The target was a YlbF family regulator from Halanaerobium. Its sequence: MSKISEKAQELGQLLINSEEYLKMEKAEESLENDEKAVEMLNNFEEKQQEFANDRSNQELRTELQSLQKEMLKNDKINNYFQTQQQFGKLMDTINHEISHILNPDQGCCSSDEGCCS

The binder was a nanobody, numbered here sequentially along its chain. Its starting sequence: QVQLQESGGGLVQPGGSLRLSCAASGLTFRIDEMGWFRQAPGKEREFVAMIDLSYGSADYADSVKGRFTISRDNGKNTVYLQMDSLKPEDTAVYYCAALIRFPRPKGDSVDLWSWGQGTQVTVSS

The predicted pose of the binder on its target:
Amino acid sequence: MSKISEKAQELGQLLINSEEYLKMEKAEESLENDEKAVEMLNNFEEKQQEFANDRSNQELRTELQSLQKEMLKNDKINNYFQTQQQFGKLMDTINHEISHILNPDQGCCSSDEGCCS
Amino acid sequence: QVQLQESGGGLVQPGGSLRLSCAASGLTFRIDEMGWFRQAPGKEREFVAMIDLSYGSADYADSVKGRFTISRDNGKNTVYLQMDSLKPEDTAVYYCAALIRFPRPKGDSVDLWSWGQGTQVTVSS
């Protein structure tokens, strides 16, 4: 096992024990056990496919926007998306740290001009 | 929590050109498609153009085909709308839109719509 592979396994263990990952796992389980929440997701997916095939259809656009708004009011669906977003931020932080080391000049991205433009 | 920032709007004479840009930031999730909708005073928001960020295939409303061109800056989550041969009827607030991919525990991913604040395009006759 290479040193790089060894460190990758260590990182993986830290990730699966992280607060963000555990919250995401719990949110997934809670969502999958709620039949009404799963039905809302299925209906939304169907309307997305219909709209993807007919982008100029104002009625489909309106229905899809309404379904998205209703779906995001469901506590389990909303919590699922929030935990996915928080775990995604953790992964983005890891990718940024690696990119910074590989490309040090691009890692000084701040609100100051000249560093990031 | 993706943020969409439009730029490039303004005032132009009929027959003129403008180029709109939209950059996405806050990149927690992949963006499947990006594009533009517009809303003229007193009218509903209507589709203008949309591009798949992975495959580059573009779709246009009939009213803009041949005059508008959507393109992407692959790897930067940025899209452009080149608007040529502008007409007074193109006057509107142009909204950037993005389809943000969220994984689903069981099933296909779900795309959520996100919208920018809009940029004004005025074609003065």
């Amino acid at each position: 096992m290479s040193k790089i592979s060894e460190k990758a396994q260590e990182l993986g263990q830290l990730l699966i024990n992280s607060e963000e990952y555990l919250k995401m796992e719990k949110a997934e389980e809670s969502l999958e056990n709620d039949e009404k929440a799963v039905e809302m997701l299925n209906n939304f997916e169907e309307k997305q496919q219909e709209f993807a095939n007919d982008r100029s259809n104002q009625e489909l656009r309106t229905e899809l926007q309404s379904l998205q708004k209703e779906m995001l009011k469901n506590d389990k669906i909303n919590n699922y998306f929030q935990t996915q977003q928080q775990f995604g931020k953790l992964m983005d932080t890891i990718n940024h740290e690696i990119s910074h080391i590989l490309n040090p000049d691009q890692g000084c991205c701040s609100s100051d001009e000249g560093c990031c433009s | 929590q993706v943020q969409l920032q439009e730029s490039g709007g303004g005032l132009v004479q009929p027959g003129g050109s403008l180029r709109l840009s939209c950059a996405a930031s806050g990149l927690t999730f992949r963006i499947d498609e990006m594009g533009w909708f517009r809303q003229a005073p007193g009218k509903e928001r209507e589709f203008v153009a949309m591009i798949d960020l992975s495959y580059g295939s573009a779709d246009y409303a009939d009213s803009v085909k041949g005059r508008f061109t959507i393109s992407r800056d692959n790897g930067k989550n940025t899209v452009y709308l080149q608007m040529d041969s502008l007409k007074p009827e193109d006057t509107a607030v142009y909204y950037c839109a993005a389809l943000i991919r969220f994984p689903r525990p069981k099933g296909d991913s779900v795309d959520l719509w996100s919208w920018g604040q809009g940029t004004q395009v005025t074609v003065s006759s």

The site was mostly helical, with the target's hydrophobic L41, F44, Y80 and F81 lying among glutamines and charged residues, and its R55 in a loop. The starting nanobody met it mainly through CDR3, with further contacts from CDR1 and the framework. All structures and binding effects described here were computed, not measured. Each variant was made from the template, meaning the best design at that point.

## Variant 1: T28D and L112Q

For T28D in CDR1 and L112Q in CDR3, predicted binding was lower. Binder L112 had packed against target F44, Q68 and F81, whereas glutamine reached only Q68. D28 formed a salt bridge with target K89 as the pose shifted, but this apparently could not offset the lost contacts. Neither edit was kept.

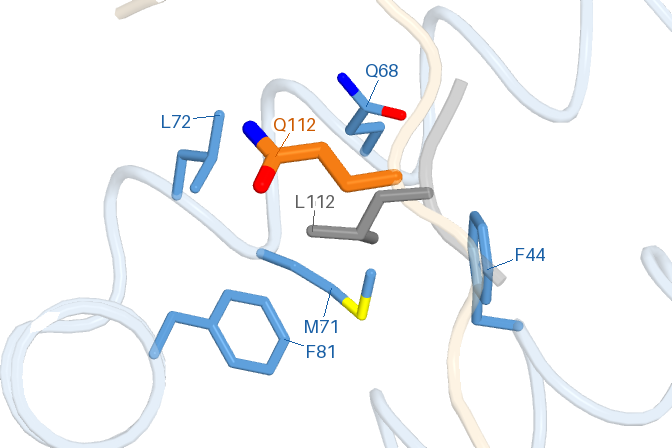
L112Q, with the old side chain in gray, the new one in orange, and target F44, Q68 and F81 among the residues in blue. Each close-up shows one of several predicted models, with close polar atoms joined by dashes; the text follows the consensus of the predictions, so the two can differ.

## Variant 2: F29S and F102Y

The F29S and F102Y variant was predicted to leave the nanobody better able to bind. In CDR1, S29 traded packing on target Q84 and Q85 for a hydrogen bond to D92. In CDR3, Y102 kept the contact with target F81, picked up both glutamines and hydrogen-bonded to Q85. A ring tipped with a hydroxyl plausibly suited this partly aromatic, partly polar patch, though the pose shifted and neither edit was tested alone. This variant became the template.

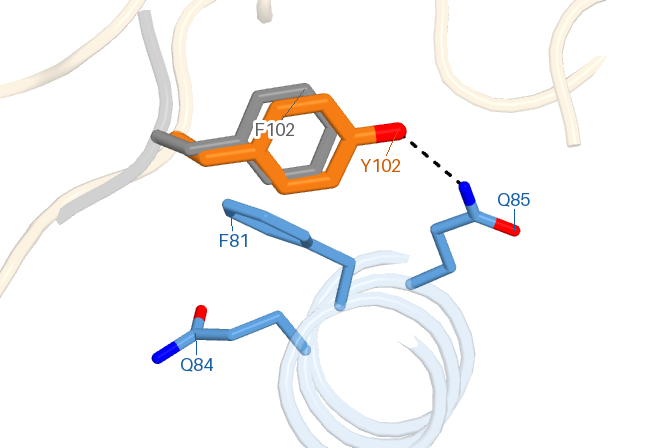
F102Y beside target F81, Q84 and Q85.

## Variant 3: R30G and L112K

Owing to R30G and L112K, the modelled complex weakened. Glycine removed a CDR1 hydrogen bond to target Q84. K112 touched target L72 and F81 in a shifted pose but left F44 and Q68, suggesting that a charged tip fitted poorly where leucine had been. The template was unchanged.

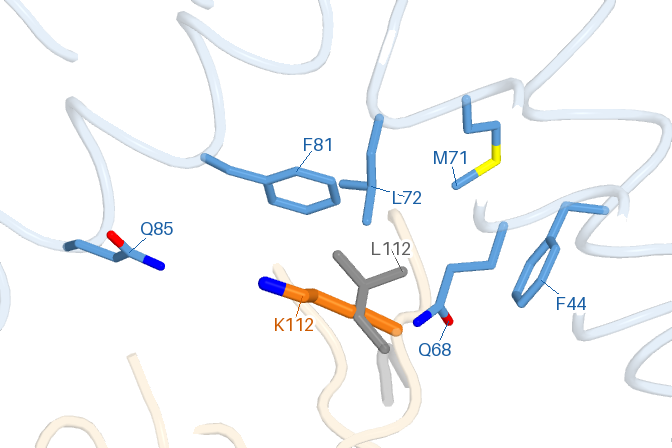
L112K among target F44, Q68, L72 and F81.

## Variant 4: T28P and D108S

For T28P and D108S, computed binding was steady. Binder T28 had only grazed target D92, and proline rested against Q85 instead. In CDR3, S108 removed a negative charge near target E45 while keeping the backbone hydrogen bond to it. Any benefit may have been cancelled by packing lost elsewhere, on target Y80 and Q68. The edits were dropped.

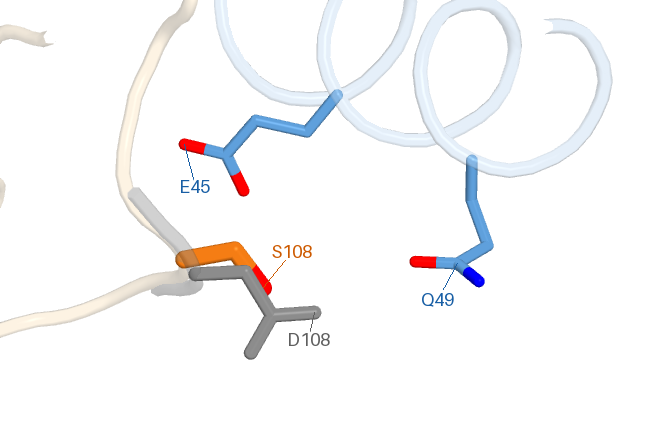
D108S near target E45 and Q49.

## Variant 5: R30S and K106Y

The R30S and K106Y variant was expected to bind about as well as the template. S30 lost the hydrogen bond to target Q84, while Y106 in CDR3 lay against target E32 as lysine had. The pose moved, but neither positive charge appeared essential. The template stayed.

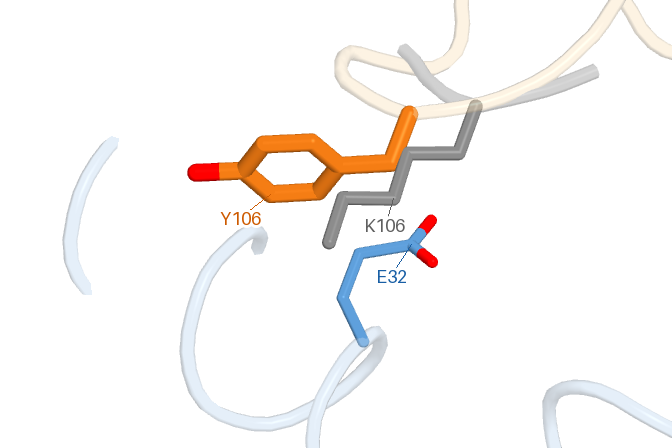
K106Y next to target E32.

## Variant 6: R104Q and D108N

With R104Q and D108N in CDR3, the predicted complex held much as before. Binder R104 had formed a salt bridge with target E45 and a hydrogen bond with N42. Glutamine lost both but still touched target L41, and both new amides hydrogen-bonded to E45. Those bonds and the removal of the repelling D108 charge may have compensated. Neither edit was retained.

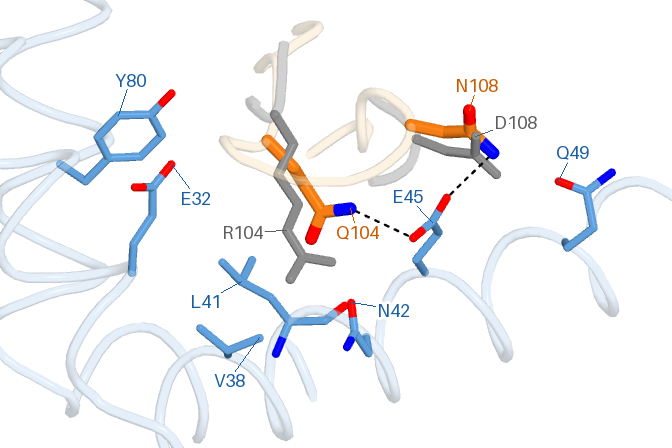
R104Q and D108N with target L41, N42 and E45.

## Variant 7: D111E and L112D

For D111E and L112D, predicted binding was far lower. E111 preserved the backbone hydrogen bond to target Q48. D112 hydrogen-bonded to target Q68 but gave up packing on F44 and F81, and the shifted pose broke the salt bridge from binder E33 to target R55. Placing a short carboxylate beside aromatic rings was the likely cost. The pair was discarded.

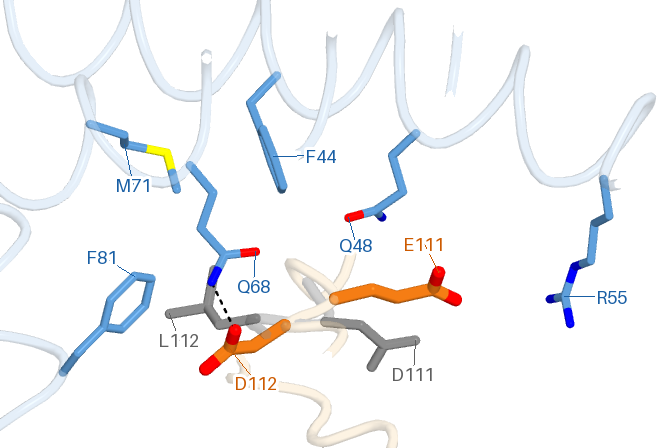
L112D and D111E with target F44, Q48, Q68 and F81.

## Variant 8: E33P and R104K

The E33P and R104K variant was predicted to leave the nanobody about as able to bind as before. K104 reproduced arginine's contacts with target L41, N42 and E45, as another long cation might. Proline removed the CDR1 salt bridge to target R55, and binder D59 lost its bridge too, suggesting that these pairs added little. The template was retained.

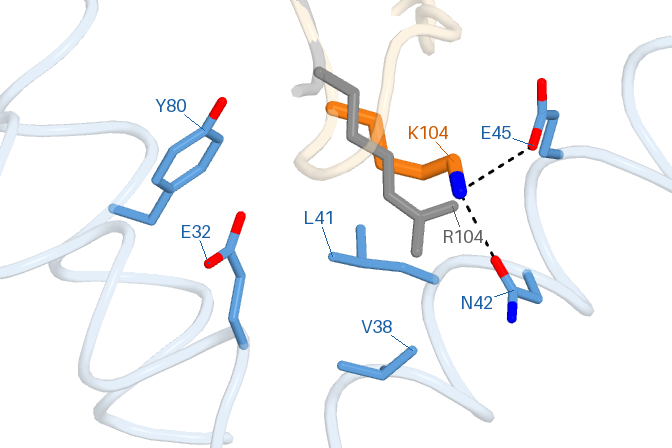
R104K beside target L41, N42 and E45.

## Variant 9: Y102L and L112Y

Owing to Y102L and L112Y, the modelled complex weakened sharply. L102 lost both the packing and the hydrogen bond at target Q85. Y112 kept only target F81 of leucine's three partners, and the pose shifted. Tyrosine may have been too bulky or polar there, though the two effects could not be separated. Neither edit was kept.

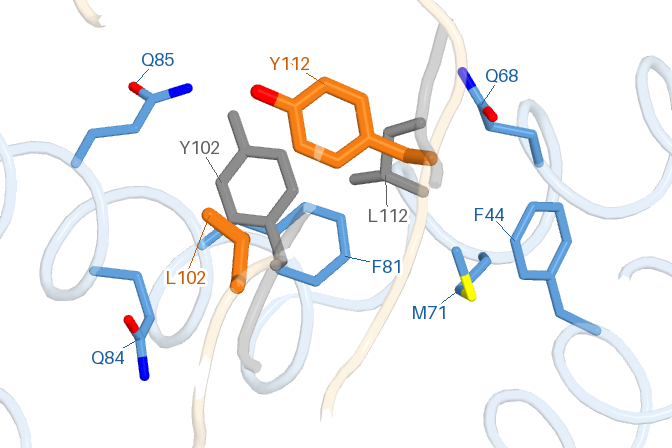
L112Y and Y102L with target F44, Q68, F81 and Q85.

## Variant 10: T28I and R30T

For T28I and R30T, computed binding was essentially level. Neither new CDR1 residue made lasting contact with the target, so the hydrogen bond from binder R30 to target Q84 again seemed dispensable. The template did not change.

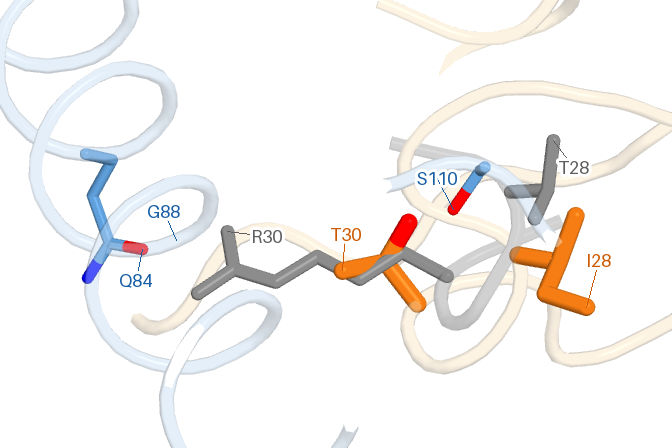
T28I and R30T with target Q84 and G88.

## Variant 11: S57R and P103S

The S57R and P103S variant was expected to bind better. In CDR3, P103 had packed on target Q84 and made a backbone hydrogen bond to Y80, whereas serine's backbone bonded to Q84. Replacing proline frees a backbone NH and relaxes the loop, which may have helped. In CDR2, S57 had made no stable contact, and arginine brought a like charge near target R55, which did not explain the gain. Both edits entered the template.

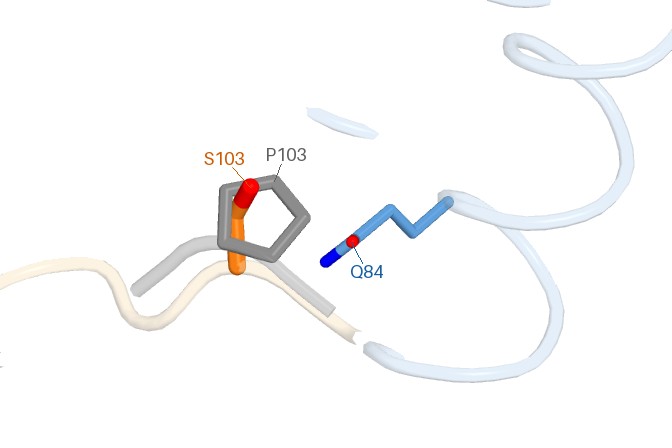
P103S beside target Q84.

## Variant 12: Y102L and S103R

With Y102L and S103R, the predicted complex weakened. R103 added a backbone hydrogen bond to target Y80 and packing on Q84. L102 lay against target Y80 and F81 but lost Q84 and Q85. As in variant 9, leucine had no hydroxyl to offer Q85, a possible reason for the decline. The edits were set aside.

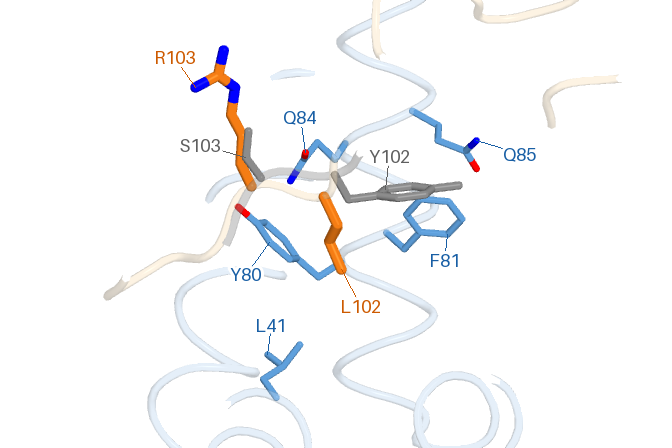
Y102L and S103R with target Y80, F81, Q84 and Q85.

## Variant 13: S109N and L112E

For S109N and L112E, modelled binding was lower. N109 turned a glancing CDR3 contact with target Q48 into a backbone hydrogen bond. E112, however, left target F44, Q68 and F81 and touched only L72, probably because its charge was ill suited to the aromatic patch. The template stood.

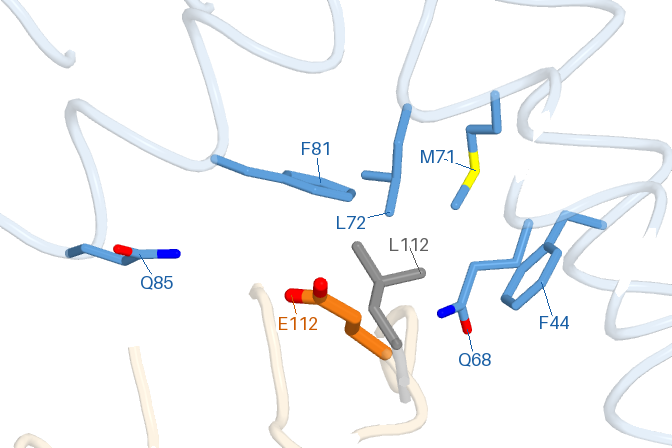
L112E among target F44, Q68, L72 and F81.

## Variant 14: L27D and L112Y

The L27D and L112Y variant was predicted to be far less able to bind. In the template, L27 of CDR1 had rested on target Q85 and G88, and L112 on target F44, Q68 and F81. The variant could not be placed reliably on the target, so no new contacts could be read. Losing two hydrophobic contacts at once was a plausible cause. Both leucines stayed.

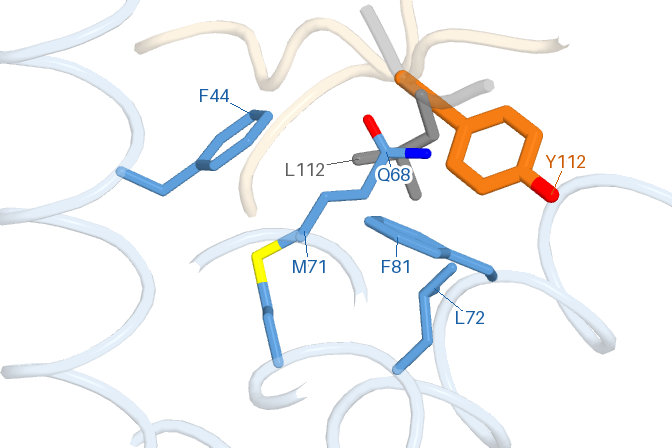
L112Y with target F44, Q68 and F81.

## Variant 15: D108S and S109D

Owing to D108S and S109D, the computed complex strengthened. S108 kept its contacts with target E45 without the like charge, and D109 made a backbone hydrogen bond to target Q48, which serine had only brushed. Binder R104 also gained a salt bridge to target E32. Moving the acid one place along may have eased repulsion, but D108S had brought no net gain in variant 4, so the credit went to the pair. Both edits were kept.

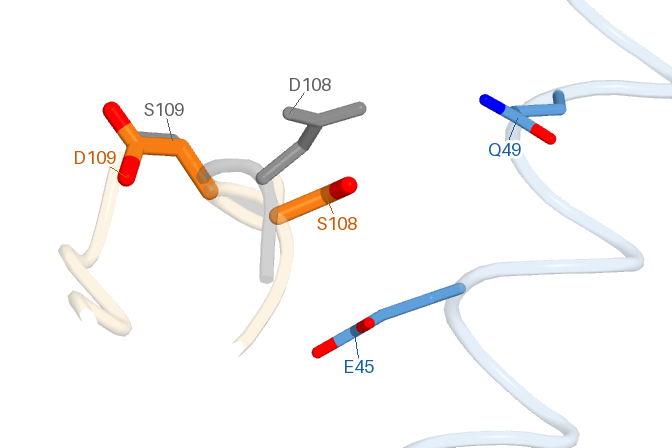
D108S and S109D near target E45 and Q49.

## The resulting design

Variant 15 was the best overall, carrying F29S, S57R, F102Y, P103S, D108S and S109D. It was predicted to bind far better than the starting nanobody, with a confidently modelled interface.

Its sequence: QVQLQESGGGLVQPGGSLRLSCAASGLTSRIDEMGWFRQAPGKEREFVAMIDLSYGRADYADSVKGRFTISRDNGKNTVYLQMDSLKPEDTAVYYCAALIRYSRPKGSDVDLWSWGQGTQVTVSS

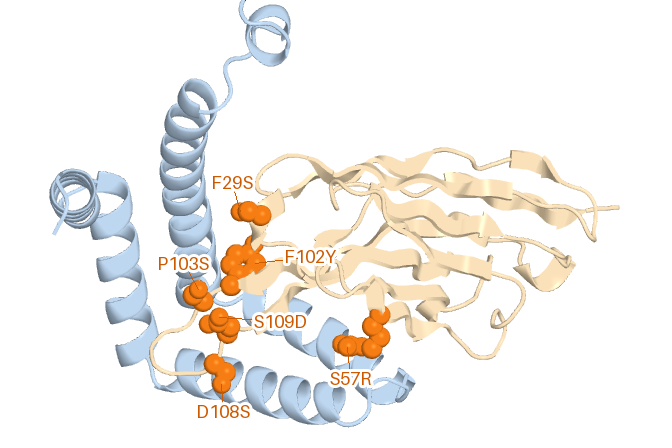
The final complex, with the target in pale blue, the binder in pale orange and side chains that differ from the start as orange spheres.

## What the target wanted

The predictions favored an interface carried by CDR3, with a medium-sized aliphatic side chain, leucine, at binder position 112 against target F44, Q68 and F81. Binder V110 and W113 packed nearby but were never varied. Tyrosine was favored at 102, spanning target F81 and Q85, while 104 accepted long polar or positive side chains able to reach target L41 and E45. Serines at 103 and 108 and aspartate at 109 accompanied gains and made backbone hydrogen bonds, although all edits were tested in pairs.

Binder positions 28, 30, 33 and 106 appeared tolerant, and S29 and R57 had no clear contacts in the final model. The predictions argued against charged, amide or tyrosine side chains at 112, since every variant that replaced this leucine fared worse. More tentatively, they also disfavored leucine at 102 and an acid in place of L27.